Side-chain substitutions in a minibinder against ADAM10

The target was the disintegrin domain of human disintegrin and metalloproteinase domain-containing protein 10 (ADAM10).

Target sequence: QPICGNGMVEQGEECDCGYSDQCKDECCFDANQPEGRKCKLKPGKQCSPSQGPCCTAQCAFKSKSEKCRDDSDCAREGICNGFTALCPASDPKPN

Starting binder sequence: GPSKKDLRIFSYLMRMENDLQNKLANVEKKHHHHHHHHHHKELEEEIHALKEQLEILREIIEEFEEYLTEQDAKSN

The predicted pose of the binder on its target:
């Protein structure tokens, strides 16, 4: 079942910045808000940083050039695509 | 520019890709642990199906991203 306030965006939630004392996000209603409002994007906001690394603190998608995942042994570098807060997935690196 | 509905659809597609990739990784891990030259037909079929689904989804995402790029260009 979805749990608004655990900091994880789950089915039925738009965003999840935690409870009021933890939420640093001006884009998402925190878990202390009423049921019809909590874990939803505030009016006029495109996204919330709790949805993923490709959302700015100003509640807007990052540009297509912004890095969202460092290159590592396990995964290729991720670059925002300008249309979602999610960092694009990549195949695991070979061997 | 891209509509709110289109952006929501795109985000859903990318979440689906992430979920399918994670599921494939988990099934491949199970297959590796059970592989002792015994045939695990159910796991092999699941791996094949997941790879086919993921390939199709990635094509859809690429085409949809091109569409969004076109819509974004029209916003000026």
């Amino acid at each position: 079942q979805p749990i608004c306030g655990n900091g994880m965006v789950e089915q039925g939630e738009e965003c999840d910045c935690g409870y009021s004392d933890q939420c640093k996000d001006e884009c998402c209603f925190d878990a202390n808000q009423p049921e019809g409002r909590k874990c939803k994007l505030k009016p006029g906001k495109q996204c919330s940083p709790s949805q993923g690394p490709c959302c700015t603190a100003q509640c807007a998608f990052k540009s297509k050039s912004e890095k969202c995942r460092d290159d590592s042994d396990c995964a290729r570098e991720g670059i925002c695509n300008g249309f979602t807060a999610l960092c694009p997935a990549s195949d695991p690196k070979p061997n | 520019g891209p509509s709110k509905k289109d952006l929501r659809i795109f985000s859903y597609l990318m979440r689906m890709e992430n979920d399918l990739q994670n599921k494939l990784a988990n099934v491949e891990k199970k297959h590796h642990h059970h592989h002792h030259h015994h045939h695990h037909k159910e796991l092999e079929e699941e791996i094949h199906a997941l790879k086919e689904q993921l390939e199709i989804l990635r094509e859809i995402i690429e085409e949809f991203e091109e569409y969004l790029t076109e819509q974004d260009a029209k916003s000026n």

All structures and binding effects described here were computed, and none was measured.

In the first trial, the substitution P2I was predicted to underperform the starting design. The binder's Pro2, in a loop ahead of the first helix, had rested against the target's Phe83. With isoleucine there, the binder could not be placed reliably. Proline's rigidity may have helped position the loop, but there were no dependable new contacts to check this against. The starting design remained the running best.

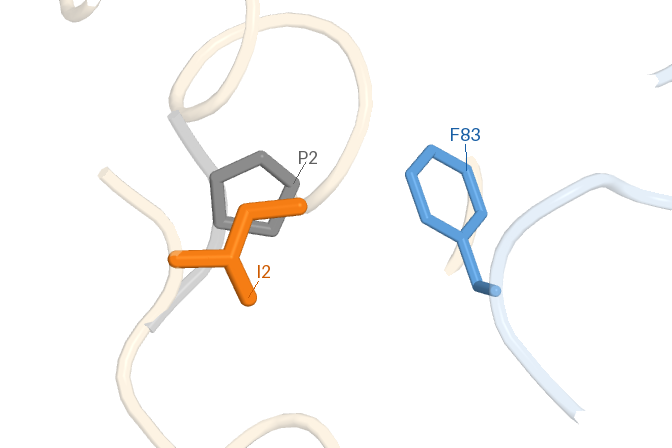
P2I beside the target's Phe83, with the old side chain in gray, the new one in orange and the target in blue. In every panel, a dashed line is a polar contact in that particular model; the discussion ignores those that don't recur across predictions.

When S11D, M14I and E65I were introduced together, the prediction was tighter binding. On the binder's first helix, Asp11 kept serine's hydrogen bond to the target's Thr84 and also reached Leu86, while Ile14 retained methionine's contacts with the target's Leu86 and Pro88 but not Thr84. On the second helix, Ile65 lay against the target's Asn81, whereas glutamate had met Phe83. Elsewhere, the binder's Arg15 gained contact with the target's Leu86, and its Glu17 and Asn18 formed hydrogen bonds to the target backbone at Ala89 and Cys87, respectively. The first helix may have become better seated, though no single substitution could be credited. All three were carried forward.

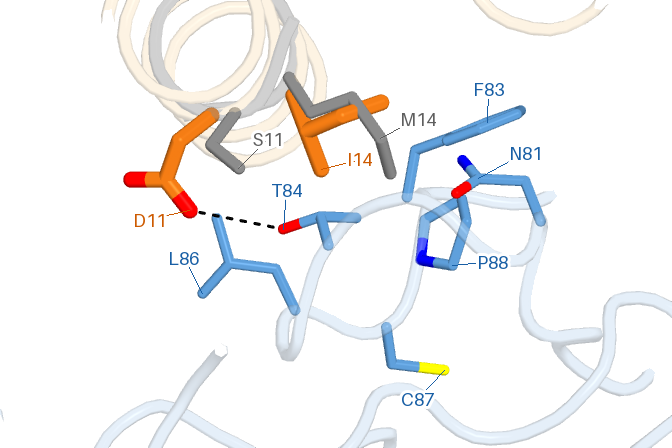
M14I and S11D with the target's Asn81, Phe83, Thr84, Leu86, Cys87 and Pro88.

In the A25L variant, the modelled interaction with the target was essentially unaffected. Neither alanine nor leucine made a lasting target contact from this first-helix position, so the added hydrophobic surface apparently had nothing to cover. Alanine was kept.

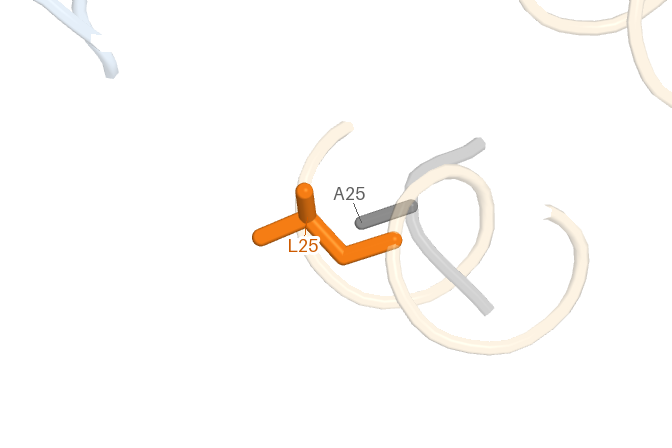
A25L, with no target residue near enough to be drawn.

With D11W, binding was expected to stay about level with the running best. Tryptophan gave up aspartate's hydrogen bond to the target's Thr84, stayed against Leu86, reached Val9 and hydrogen-bonded to the backbone of Gln51. The binder's Lys4 gained a salt bridge with the target's Glu14, and its Arg15 left the target's Leu86 for the backbone of Val9. The wider reach seemed only to offset what was lost, and Asp11 stayed.

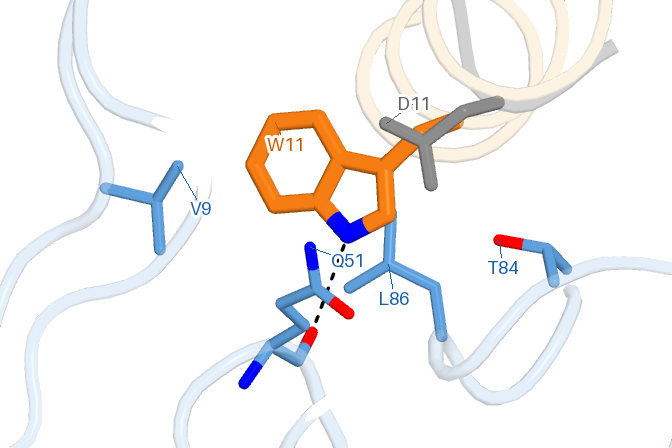
D11W with the target's Val9, Gln51, Thr84 and Leu86.

Judged against the running best, R58V conferred no appreciable change in predicted binding. Valine at this second-helix position could not reproduce arginine's salt bridge with the target's Asp91 and instead touched Lys93. Meanwhile the binder's Leu54 met the target's Asp91, and its Glu59 paired with the target's Lys93. One charge pair may have stood in for another. The substitution was not adopted.

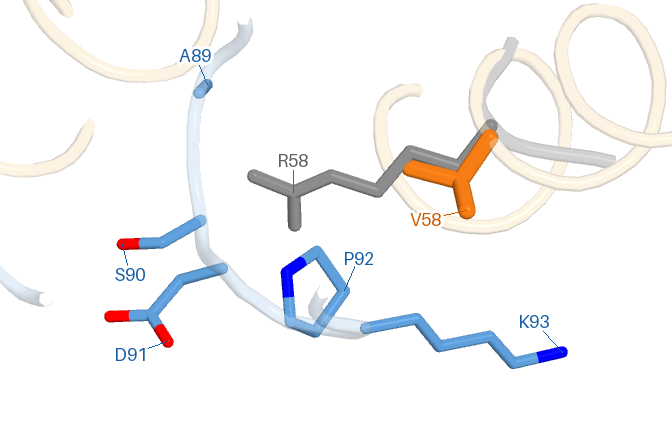
R58V with the target's Ala89, Ser90, Asp91, Pro92 and Lys93.

The combination of F10M, I14M and R15Q was worth a look, because it impaired predicted binding. All three lay on the first helix. Phe10 had touched the target's Asn81, Phe83 and Thr84, whereas Met10 touched only Phe83. The binder's Met14 regained the target's Thr84, but Gln15 only grazed the target's Leu86, on which arginine had rested. The binder's Asp11 also lost Leu86, and its Glu17 and Asn18 lost their hydrogen bonds to the target backbone. A new salt bridge from the binder's Glu59 to the target's Lys93 apparently did not make up for this loosening along the helix. The trial could not apportion the blame, and the set was dropped.

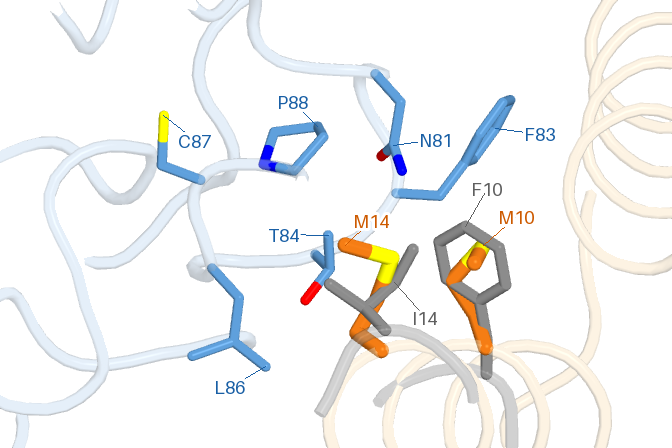
I14M and F10M with the target's Asn81, Phe83, Thr84, Leu86, Cys87 and Pro88.

The substitution E17S roughly matched the running best in predicted binding. Glutamate on the first helix had lain against the target's Ala89 and hydrogen-bonded to its backbone, while the shorter serine scarcely reached it. The binder's Arg15 also lost the target's Leu86. Possible compensation came from new polar contacts joining the binder's Lys4, Gln21 and Lys51 to the target's Glu14, Ser90 backbone and Asn95, respectively. Glu17 was retained.

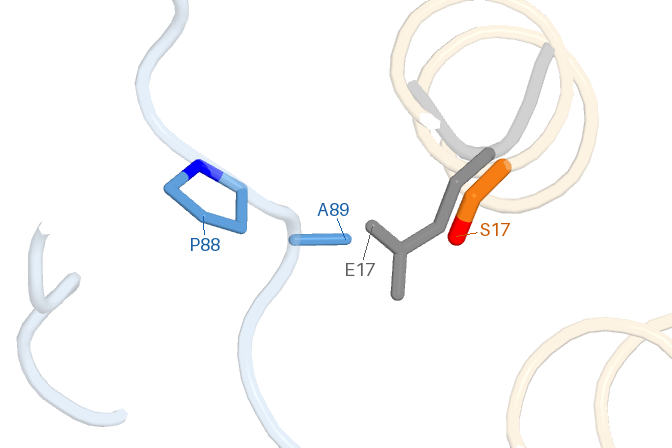
E17S with the target's Pro88 and Ala89.

When F10M was introduced alone, the computed result was tighter binding. Methionine kept phenylalanine's contacts with the target's Phe83 and Thr84 and gave up Asn81. The contacts alone did not explain the gain, although a flexible hydrophobic chain may have fitted beside the target's Phe83 more easily than a rigid ring. The result suggested that the earlier triple variant had suffered from I14M, R15Q or the way the substitutions combined. The F10M variant became the running best.

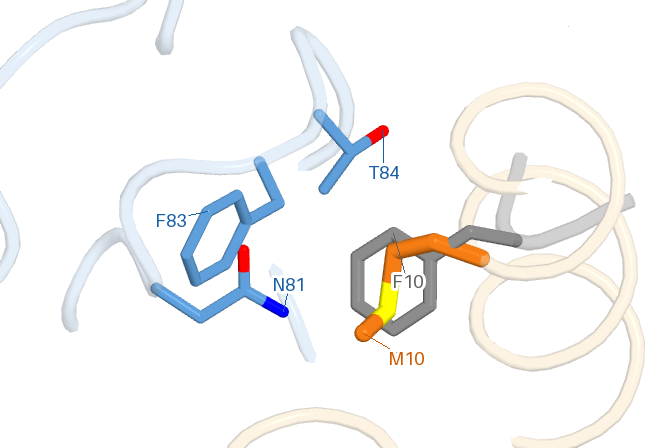
F10M with the target's Asn81, Phe83 and Thr84.

In the variant carrying E17F, N18V and L68Y, the predicted interaction with the target suffered greatly. The binder's Glu17 and Asn18 had hydrogen-bonded to the target backbone at Ala89 and Cys87, and its Leu68, on the second helix, had leaned on the target's Phe83. Afterwards no trustworthy arrangement of the complex emerged. Phenylalanine and valine side chains could not have supplied those hydrogen bonds, and tyrosine might have crowded Phe83, but these possible causes could not be separated. None of the three was kept.

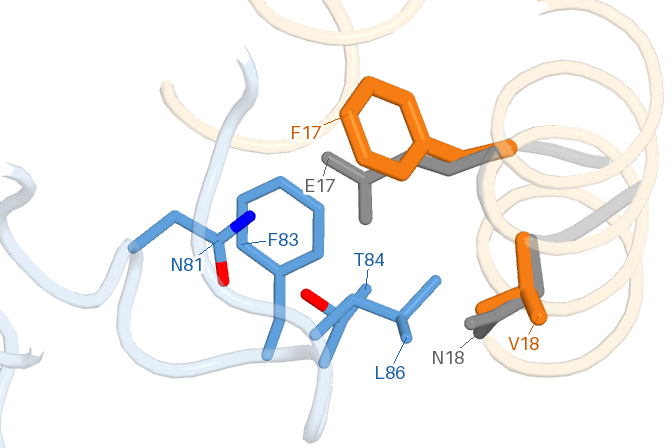
E17F and N18V, with the old binder laid onto the new pose, near the target's Asn81, Phe83, Thr84 and Leu86.

With N18Y, binding was expected to remain close to that of the running best. Tyrosine preserved asparagine's hydrogen bond to the target's Cys87 backbone and its contact with Ala89. It also lay against the target's Cys87 and Pro88 and hydrogen-bonded to Arg69 and the Pro88 backbone. However, the binder's Glu17 lost its backbone hydrogen bond, and its Gln21 traded contact with the target's Ala89 for a bond to the Ser90 backbone. Richer contacts at one position thus brought no clear net gain, and Asn18 stayed.

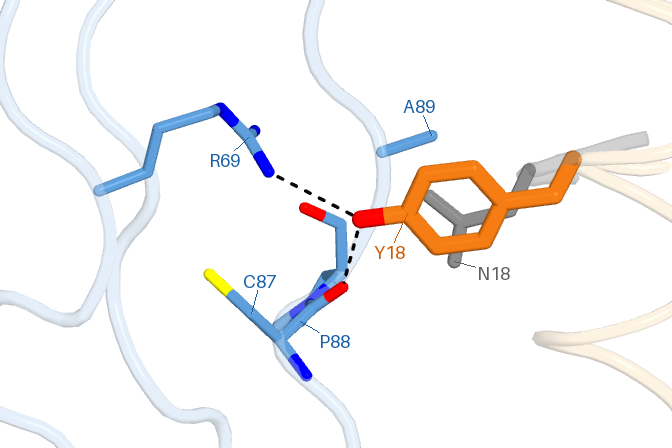
N18Y with the target's Arg69, Cys87, Pro88 and Ala89.

Judged against the running best, D72R conferred slightly improved binding in the prediction. Aspartate, near the end of the second helix, had only brushed the target's Phe83. Arginine settled against that residue and hydrogen-bonded to the target backbone at Gly82. Its long aliphatic stem and hydrogen-donating tip plausibly suited an aromatic ring next to an accessible carbonyl. The substitution was carried forward.

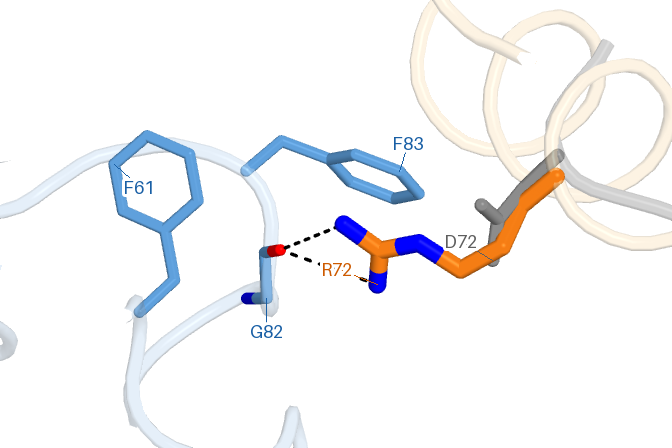
D72R with the target's Phe61, Gly82 and Phe83.

I65Q was worth a look, because it changed the side chain's polarity yet hardly moved predicted binding. Isoleucine had rested on the target's Asn81, whereas glutamine hydrogen-bonded to that residue's backbone and touched Phe83. The binder's His32 gained a hydrogen bond to the target's Asn95, while its Pro2 lost the target's Phe83. Position 65 seemed able to use either polar or nonpolar chemistry, and isoleucine remained.

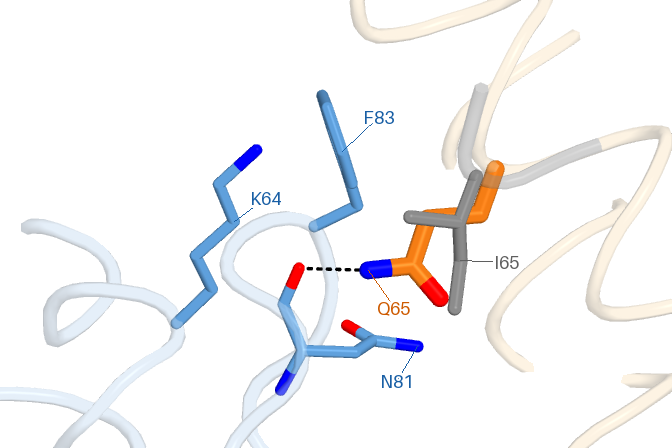
I65Q with the target's Lys64, Asn81 and Phe83.

The substitution R15M was predicted to perform about as well as the running best. Methionine made only glancing contact with the target's Leu86, where arginine had lain, while the binder's Ala25 and Arg58 picked up the target's Cys74 and Pro92, respectively. Close contact from position 15 therefore looked dispensable, at least when other contacts formed. Arg15 was kept.

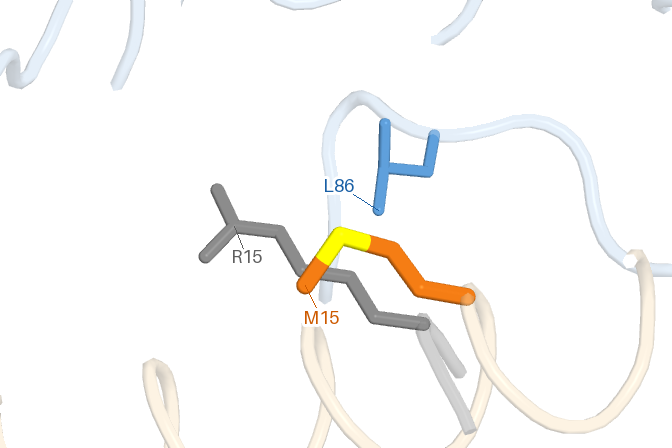
R15M with the target's Leu86.

When Q21T was introduced, modelled binding held steady. Threonine on the first helix touched the target's Ala89 as glutamine had, although the binder's Asn18 lost its own contact with that alanine. A shorter side chain appeared sufficient here but offered no advantage, so the running best was unchanged.

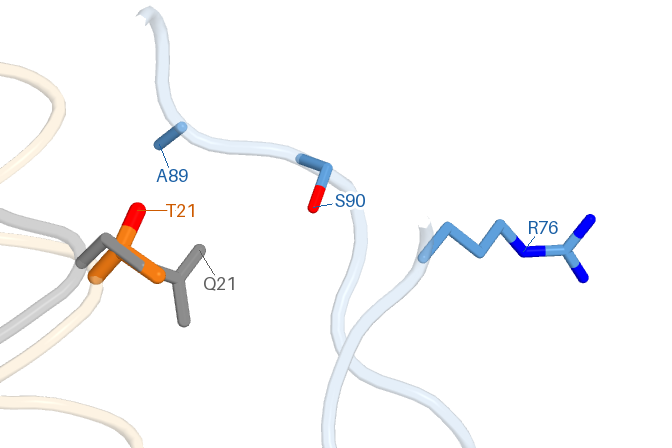
Q21T with the target's Arg76, Ala89 and Ser90.

The best design overall carried F10M, S11D, M14I, E65I and D72R. It was predicted to bind far better than the starting design, and its interface was modelled with moderate confidence.

Final binder sequence: GPSKKDLRIMDYLIRMENDLQNKLANVEKKHHHHHHHHHHKELEEEIHALKEQLEILREIIEEFIEYLTEQRAKSN

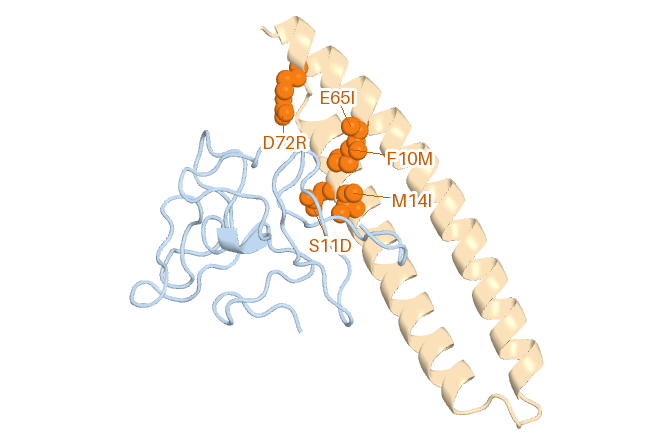
The whole final complex, with the target in pale blue, the binder in pale orange and the side chains that differ from the start as orange spheres.

Taken together, the predictions favored a binder that surrounded the target's Phe83 with nonpolar surface and followed the adjoining loop with a mixture of packing and hydrogen bonds. The binder's Pro2, Leu7, Met10, Leu68 and Arg72 gathered around that residue, with Leu7 also meeting the target's Phe61. The two gains traceable to single substitutions both lay here: flexible methionine over phenylalanine at position 10 and, slightly, arginine over aspartate at position 72, where it reached the target's Gly82 backbone.

Along the loop, the favored binder had a hydrogen-bonding partner for the target's Thr84 at position 11, a hydrophobic side chain against Leu86 and Pro88 at position 14, and polar side chains for the target backbone at positions 17 and 18. Its Asp11, Ile14 and Ile65 were supported only as a group. Binder positions 11, 15, 17, 18, 21, 25, 58 and 65 each tolerated a single replacement without clear benefit, even when new contacts appeared. The predictions argued against replacing Pro2 with isoleucine, against adding I14M and R15Q alongside F10M, and most strongly against making positions 17 and 18 both nonpolar while enlarging Leu68 to tyrosine.